The site on the regulatory protein RecX poses a mixed chemical problem: its helices present leucines and aromatic rings among many arginines and lysines, with a few acidic residues nearby. A binder has to cover the nonpolar surface while accommodating the charges around it. The structures and binding outcomes described here come from computation, and none has been measured.

The target sequence is: MPRFKKARDYALYLLKFRSRSKKELADRLRRKGFGEAEVEEVLADLERAGLLDDADFARSLVRSRMKELWGKRLIEYELGKFGIKGDEARRVLDEIYDEDFVRKEAAEKALRLIGRWKGMDGRKKREKLISYFSRRGHSYDFIRSLLEEAGL

The starting design, a 65-residue minibinder, is: DDEDEKDAKRFKPKDKIKFRNKILRLIRKNIKKLKKEGKNKEIIETIILLIIFYLTLPRIDKEYQ

Modelled complex:
Amino acid sequence: MPRFKKARDYALYLLKFRSRSKKELADRLRRKGFGEAEVEEVLADLERAGLLDDADFARSLVRSRMKELWGKRLIEYELGKFGIKGDEARRVLDEIYDEDFVRKEAAEKALRLIGRWKGMDGRKKREKLISYFSRRGHSYDFIRSLLEEAGL
Amino acid sequence: DDEDEKDAKRFKPKDKIKFRNKILRLIRKNIKKLKKEGKNKEIIETIILLIIFYLTLPRIDKEYQ
Repeated sequence: MPRFKKARDYALYLLKFRSRSKKELADRLRRKGFGEAEVEEVLADLERAGLLDDADFARSLVRSRMKELWGKRLIEYELGKFGIKGDEARRVLDEIYDEDFVRKEAAEKALRLIGRWKGMDGRKKREKLISYFSRRGHSYDFIRSLLEEAGL
Repeated sequence: DDEDEKDAKRFKPKDKIKFRNKILRLIRKNIKKLKKEGKNKEIIETIILLIIFYLTLPRIDKEYQ
């Protein structure tokens, strides 16, 4: 394994793969063994340069999870793990999360899944759909509406 | 690095060209801002910092993959 001698080099290496939150990057640098002063300097430099931006990171995360048909509450929880909590997380979700898009796409996904479960009785189809969307953080009311639309 | 590879799977990884292009776009944005607002030490320092980052990437790719 390569050993990074400078926190800046490791931070840039990590950013090549994807954007990161300030908390995530700070945690990775500290775990790698860099001192707090060096870590703080790198974070400030990256933020000033525009390469570290929690709002942009949060918007990207919300968009990605919407494509995976996640419910709003599970996305908010994940944002919190990245250090984006409370009003900051809610503001991004209010700006980006499109409930009509997710509802429409989830309904279409449910029909496609049902079509793939040939020979399965309706009770098992209900159970698998409930599991699928519950795992993604959707309410029972949301899931029930999907089941009704699919004739289950 | 296994940890870094596993971490990258949480999002689709960006290729090296996309990150390099992001730095170039930020440089251009700050140059435009400098032309519009005139001389500004903070903007010039930000451009220099971005150039340093840009020039560091090939070394990181070669040494720390």

The first variant puts leucine in place of the binder's Glu3, threonine in place of Ile23 and glutamate in place of Arg59. Predicted binding is much weaker. Position 3 loses its salt bridges to target Arg28 and Arg31, position 59 loses its bridge to target Asp9, and Thr23 only grazes target Leu51. The binder also shifts, and no single loss can be blamed.

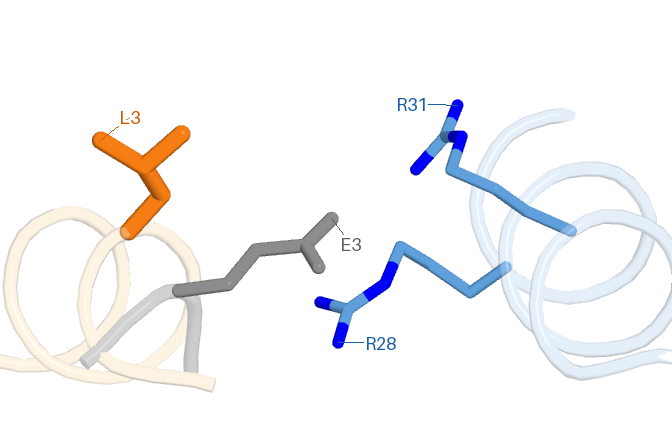
Leucine in place of Glu3 near target Arg28 and Arg31, with the old side chain gray, the new one orange and target residues blue. In every panel, a dashed line is a polar contact in that particular model; a bond that most other predictions lack is treated as absent in the text.

With leucine in place of Pro13, histidine in place of Phe19 and glutamate in place of Gln65, predicted affinity decreases sharply. Of these, only Phe19, in the second helix, has steady contacts, lying against target Leu12, Leu15, Lys16 and Leu51. In a shifted pose, the more polar histidine hydrogen-bonds to the backbone of target Leu15 and lies along Lys16 to Ser19, probably a poor exchange for covering the leucines.

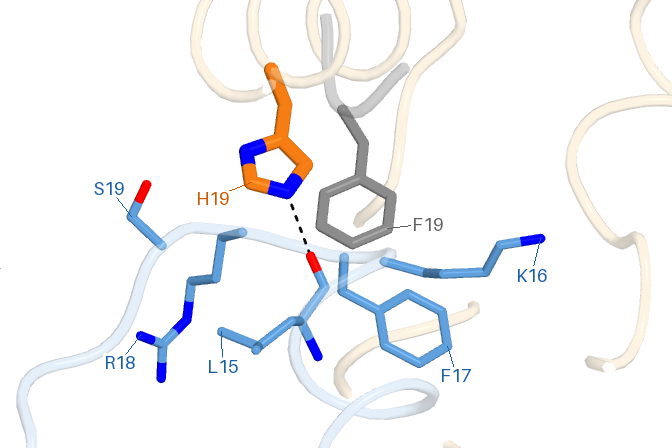
Histidine in place of Phe19, with target Leu15, Lys16, Phe17, Arg18 and Ser19.

Aspartate in place of Glu3, glutamine in place of Asp7 and alanine in place of Leu49 are together predicted to weaken binding. The shorter Asp3 no longer pairs with target Arg28 and Arg31, neutral Gln7 gives up bridges to target Arg20 and Arg28, and Ala49 loses touch with target Asp45. Any of these could contribute.

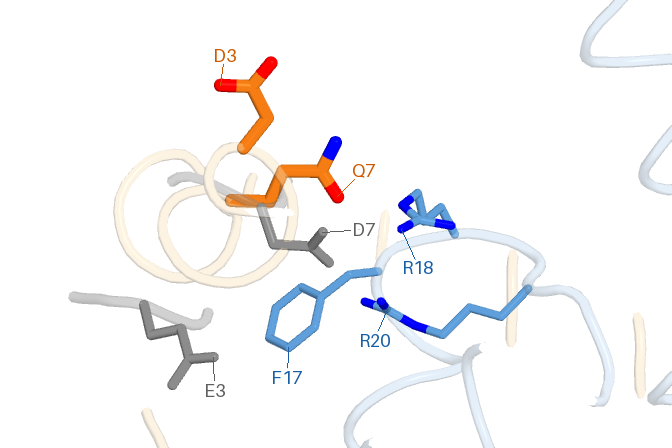
Glutamine in place of Asp7 and aspartate in place of Glu3, with target Phe17, Arg18 and Arg20.

Glutamate in place of Asp1 leaves predicted affinity about the same. Either acid pairs with target Lys32, so length seems to matter little at this end of the binder. The starting design remains the best design so far.

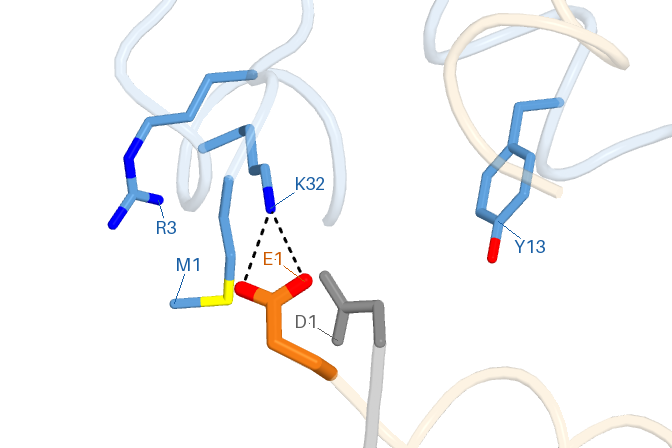
Glutamate in place of Asp1, with target Met1, Arg3, Tyr13 and Lys32.

Tyrosine in place of Leu50, glycine in place of Phe53 and tryptophan in place of Asp61 make predicted binding far weaker, with no reliable pose. In the starting design, Leu50 touches target Ala49, Asp61 pairs with target Lys16, and Phe53 nestles among target Arg8, Leu12, Asp45, Leu46, Ala49 and Leu51. Glycine removes that ring and favors a helix poorly, making it a likely but unisolated cause.

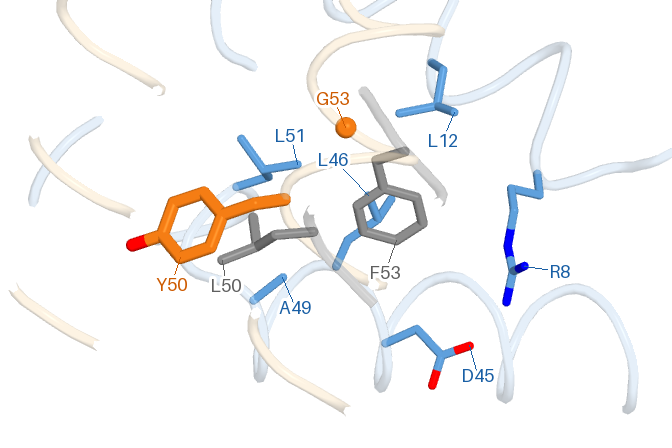
Glycine in place of Phe53 and tyrosine in place of Leu50, overlaid on the earlier pose with target Arg8, Leu12, Asp45, Leu46, Ala49 and Leu51.

For serine in place of Asp7, tyrosine in place of Phe11 and isoleucine in place of Leu49, predicted binding is essentially unchanged. Ser7 trades its salt bridges for contact with target Phe17, Tyr11 settles against target Lys16 and Phe17, and Ile49 still meets target Asp45. Binder Asp1 and Glu3 pick up target Arg28 and Arg20 respectively, which may offset the missing charge.

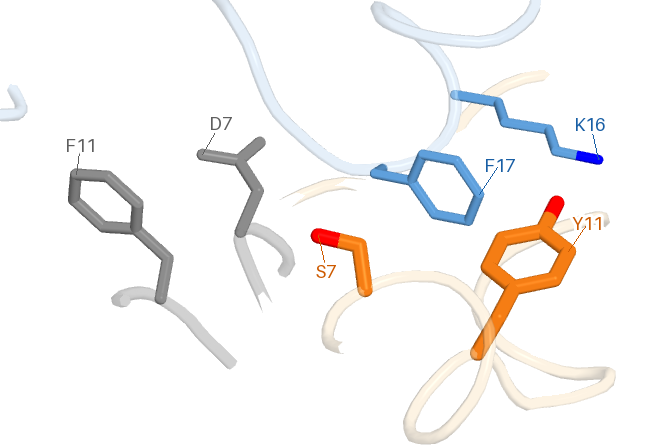
Serine in place of Asp7 and tyrosine in place of Phe11, with target Lys16 and Phe17.

Valine in place of Ile60, in the third helix, decreases predicted affinity. Isoleucine rests on target Asp9, Leu12 and Tyr13, whereas valine, one carbon smaller, holds no steady contact. The pose shifts and binder Phe19 leaves target Leu12 and Leu51, suggesting that the reach of Ile60 helps seat the wider interface.

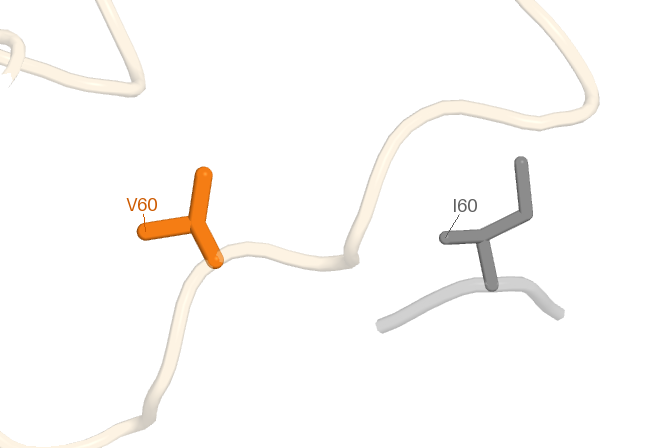
Valine in place of Ile60, with no target residue near enough to draw.

Serine in place of the binder's Lys14 has little effect on predicted binding. Neither side chain engages the target steadily, and the starting design still stands.

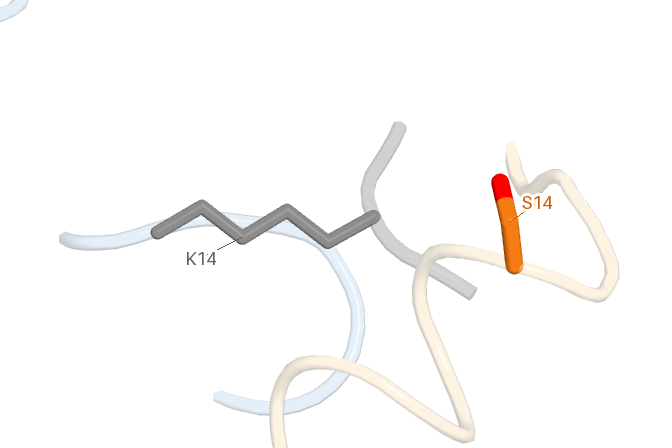
Serine in place of Lys14, with no target residue close enough to show.

With alanine in place of the binder's Lys16, predicted binding is stronger. The lysine has no steady partner; alanine brushes the target's own Lys16, against which binder Phe11 now rests too. Removing a long, positive side chain near a target lysine may ease repulsion or crowding. This edit is carried forward in the best design so far.

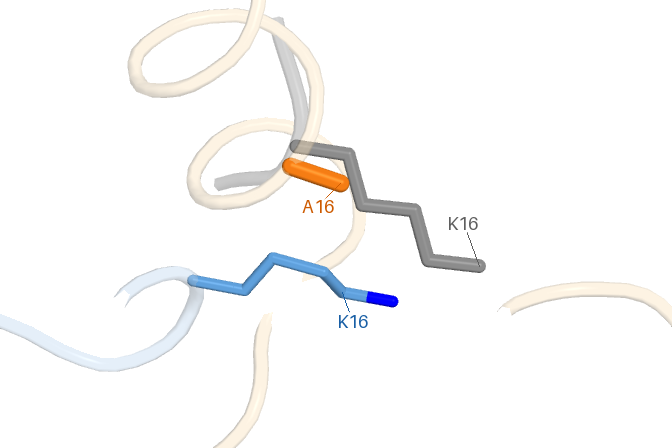
Alanine in place of binder Lys16, beside target Lys16.

Serine in place of Asp4 is predicted to weaken binding greatly, and the binder's placement becomes uncertain. This first-helix aspartate sits against target Tyr10, hydrogen-bonds to it and forms salt bridges with target Arg28 and Lys32. A short, neutral hydroxyl presumably cannot sustain that network.

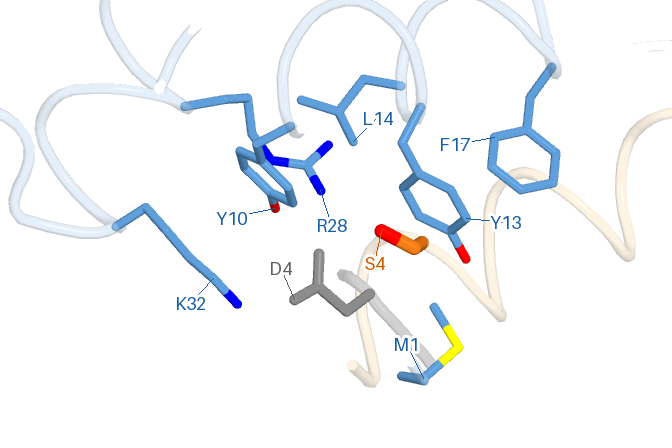
Serine in place of Asp4, with target Met1, Tyr10, Tyr13, Leu14, Phe17, Arg28 and Lys32.

The next variant has aspartate in place of the binder's Arg28, aspartate in place of Thr56 and tyrosine in place of Leu57. Predicted affinity decreases steeply, and no dependable pose emerges. Binder Arg28 has no steady contact to lose, but Thr56 rests on target Leu12 and Leu57 skims it. A carboxylate against that leucine and near target Asp9 could be costly, as could the bulkier tyrosine.

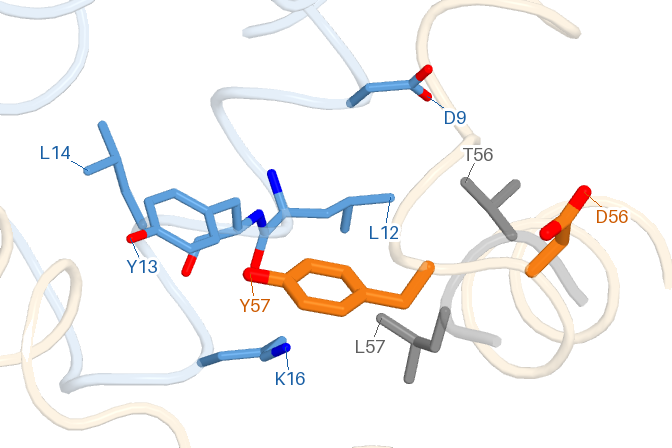
Aspartate in place of Thr56 and tyrosine in place of Leu57, overlaid on the earlier pose with target Asp9, Leu12, Tyr13, Leu14 and Lys16.

Lysine in place of Phe19 makes predicted binding much weaker, again without a trustworthy pose. Here the position is tested alone. A flexible, positive chain replaces the ring that covers target Leu12, Leu15 and Leu51 beside target Lys16, probably sacrificing nonpolar packing and adding repulsion.

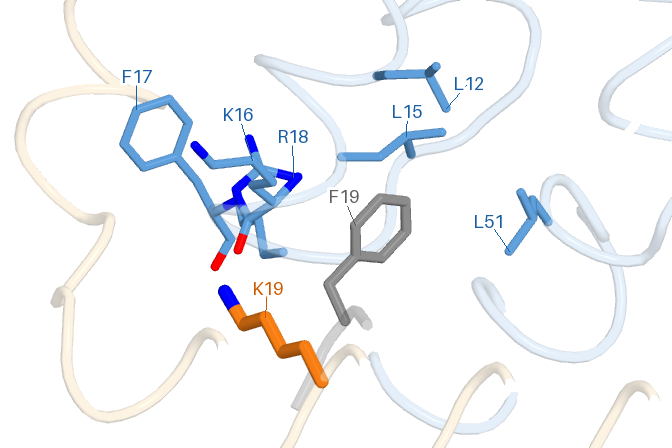
Lysine in place of Phe19, overlaid on the earlier pose with target Leu12, Leu15, Lys16, Phe17, Arg18 and Leu51.

Combining asparagine in place of Asp7, serine in place of Leu50 and methionine in place of Ile60 brings a large decrease in predicted affinity. Asn7 keeps target Phe17 but loses the arginine bridges, Ser50 lets go of target Ala49, and Met60 retains the isoleucine's partners. Since an earlier variant tolerates a neutral residue at position 7, lost charge alone is an unconvincing explanation.

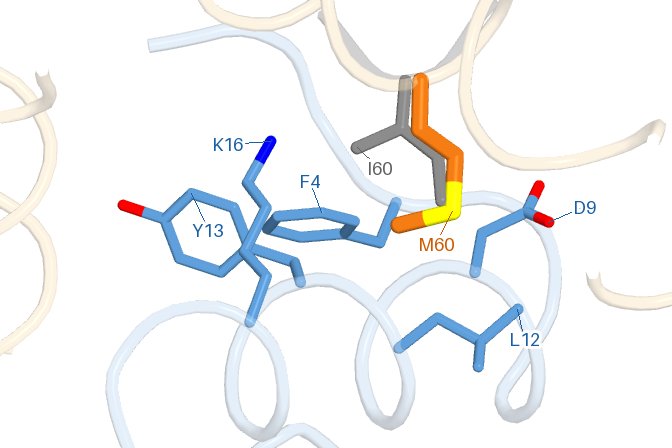
Methionine in place of Ile60, with target Phe4, Asp9, Leu12, Tyr13 and Lys16.

Leucine in place of Phe19, with phenylalanine in place of both Leu49 and Arg59, is predicted to weaken binding substantially. Leu19 keeps only target Lys16, and the bridge to target Asp9 disappears. Phe49 moves onto target Arg8, Leu12, Leu46, Ala49 and Leu51, much of the surface Phe53 covers in the best design so far. Those new contacts apparently do not make up for the losses.

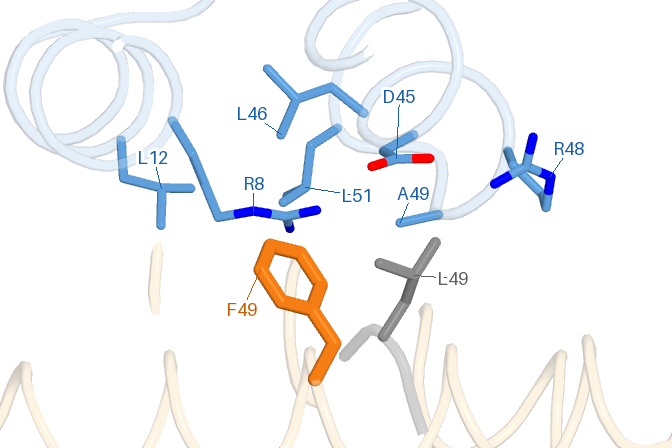
Phenylalanine in place of Leu49, with target Arg8, Leu12, Asp45, Leu46, Arg48, Ala49 and Leu51.

With valine in place of Ile23, methionine in place of Leu26 and isoleucine in place of Leu50, predicted binding is far weaker. Ile50 still meets target Ala49 and Met26 still meets target Gly50, but positions 23 and 26 both lose target Leu51. Although all three edits are conservative, the fit around that leucine appears to depend on exact shape.

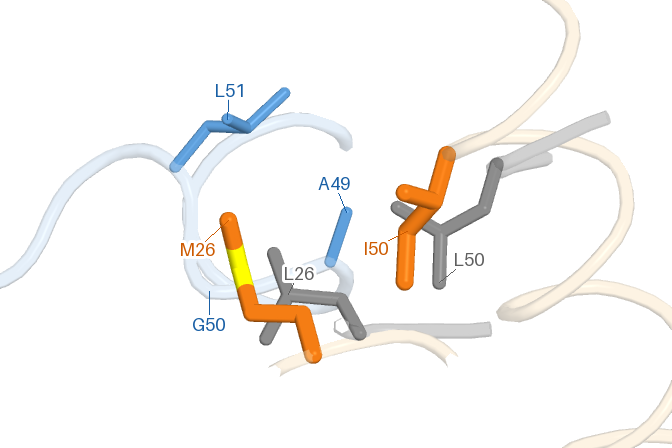
Methionine in place of Leu26 and isoleucine in place of Leu50, with target Ala49, Gly50 and Leu51.

Lysine in place of Arg10, alanine in place of Phe11 and isoleucine in place of Thr46 increase predicted affinity. Position 10 remains without a steady partner, and position 46 still only grazes target Arg48 and Ala49. Ala11 keeps target Phe17 but releases target Lys16, while binder Asp15 now also touches Phe17. These modest changes do not clearly explain the gain or single out an edit. All three are kept.

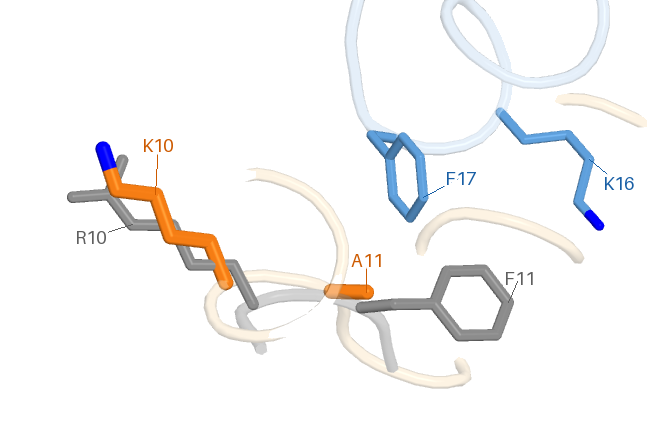
Alanine in place of Phe11 and lysine in place of Arg10, with target Lys16 and Phe17.

The best design overall therefore carries Lys10, Ala11, Ala16 and Ile46. Its modelled interface is confident, and its predicted binding is stronger than the starting design's.

Its sequence is: DDEDEKDAKKAKPKDAIKFRNKILRLIRKNIKKLKKEGKNKEIIEIIILLIIFYLTLPRIDKEYQ

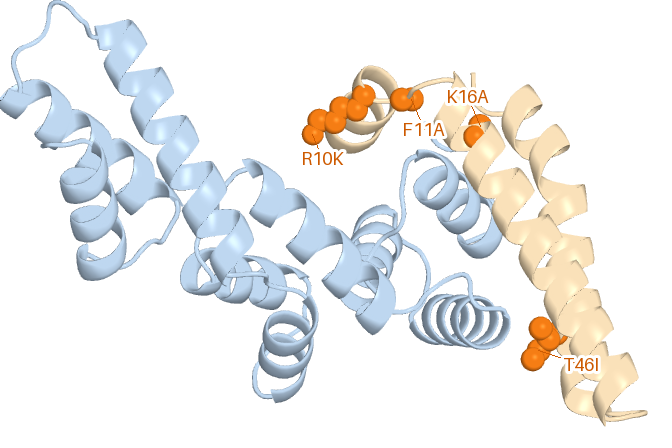
The final complex, with the target pale blue, the binder pale orange and side chains that differ from the start as orange spheres.

For this target, the predictions favor a closely fitted nonpolar core flanked by complementary charges. Single edits most clearly support three binder residues: aromatic Phe19 over target Leu12, Leu15 and Leu51, full-length Ile60 against target Leu12 and Tyr13, and acidic Asp4 at target Tyr10, Arg28 and Lys32. Grouped edits suggest also keeping the Phe53 ring, Ile23 and Leu26 around target Leu51, Leu50 on target Ala49, Glu3 at the target's arginines and Arg59 opposite target Asp9. Near target Lys16 and Phe17, alanine is favored over lysine at binder position 16 and is accommodated at 11. Position 1 accepts either acid, and 14 tolerates serine. The changes to avoid are those that shorten the core side chains, put charge against the target's leucines or remove the carboxylate at position 4.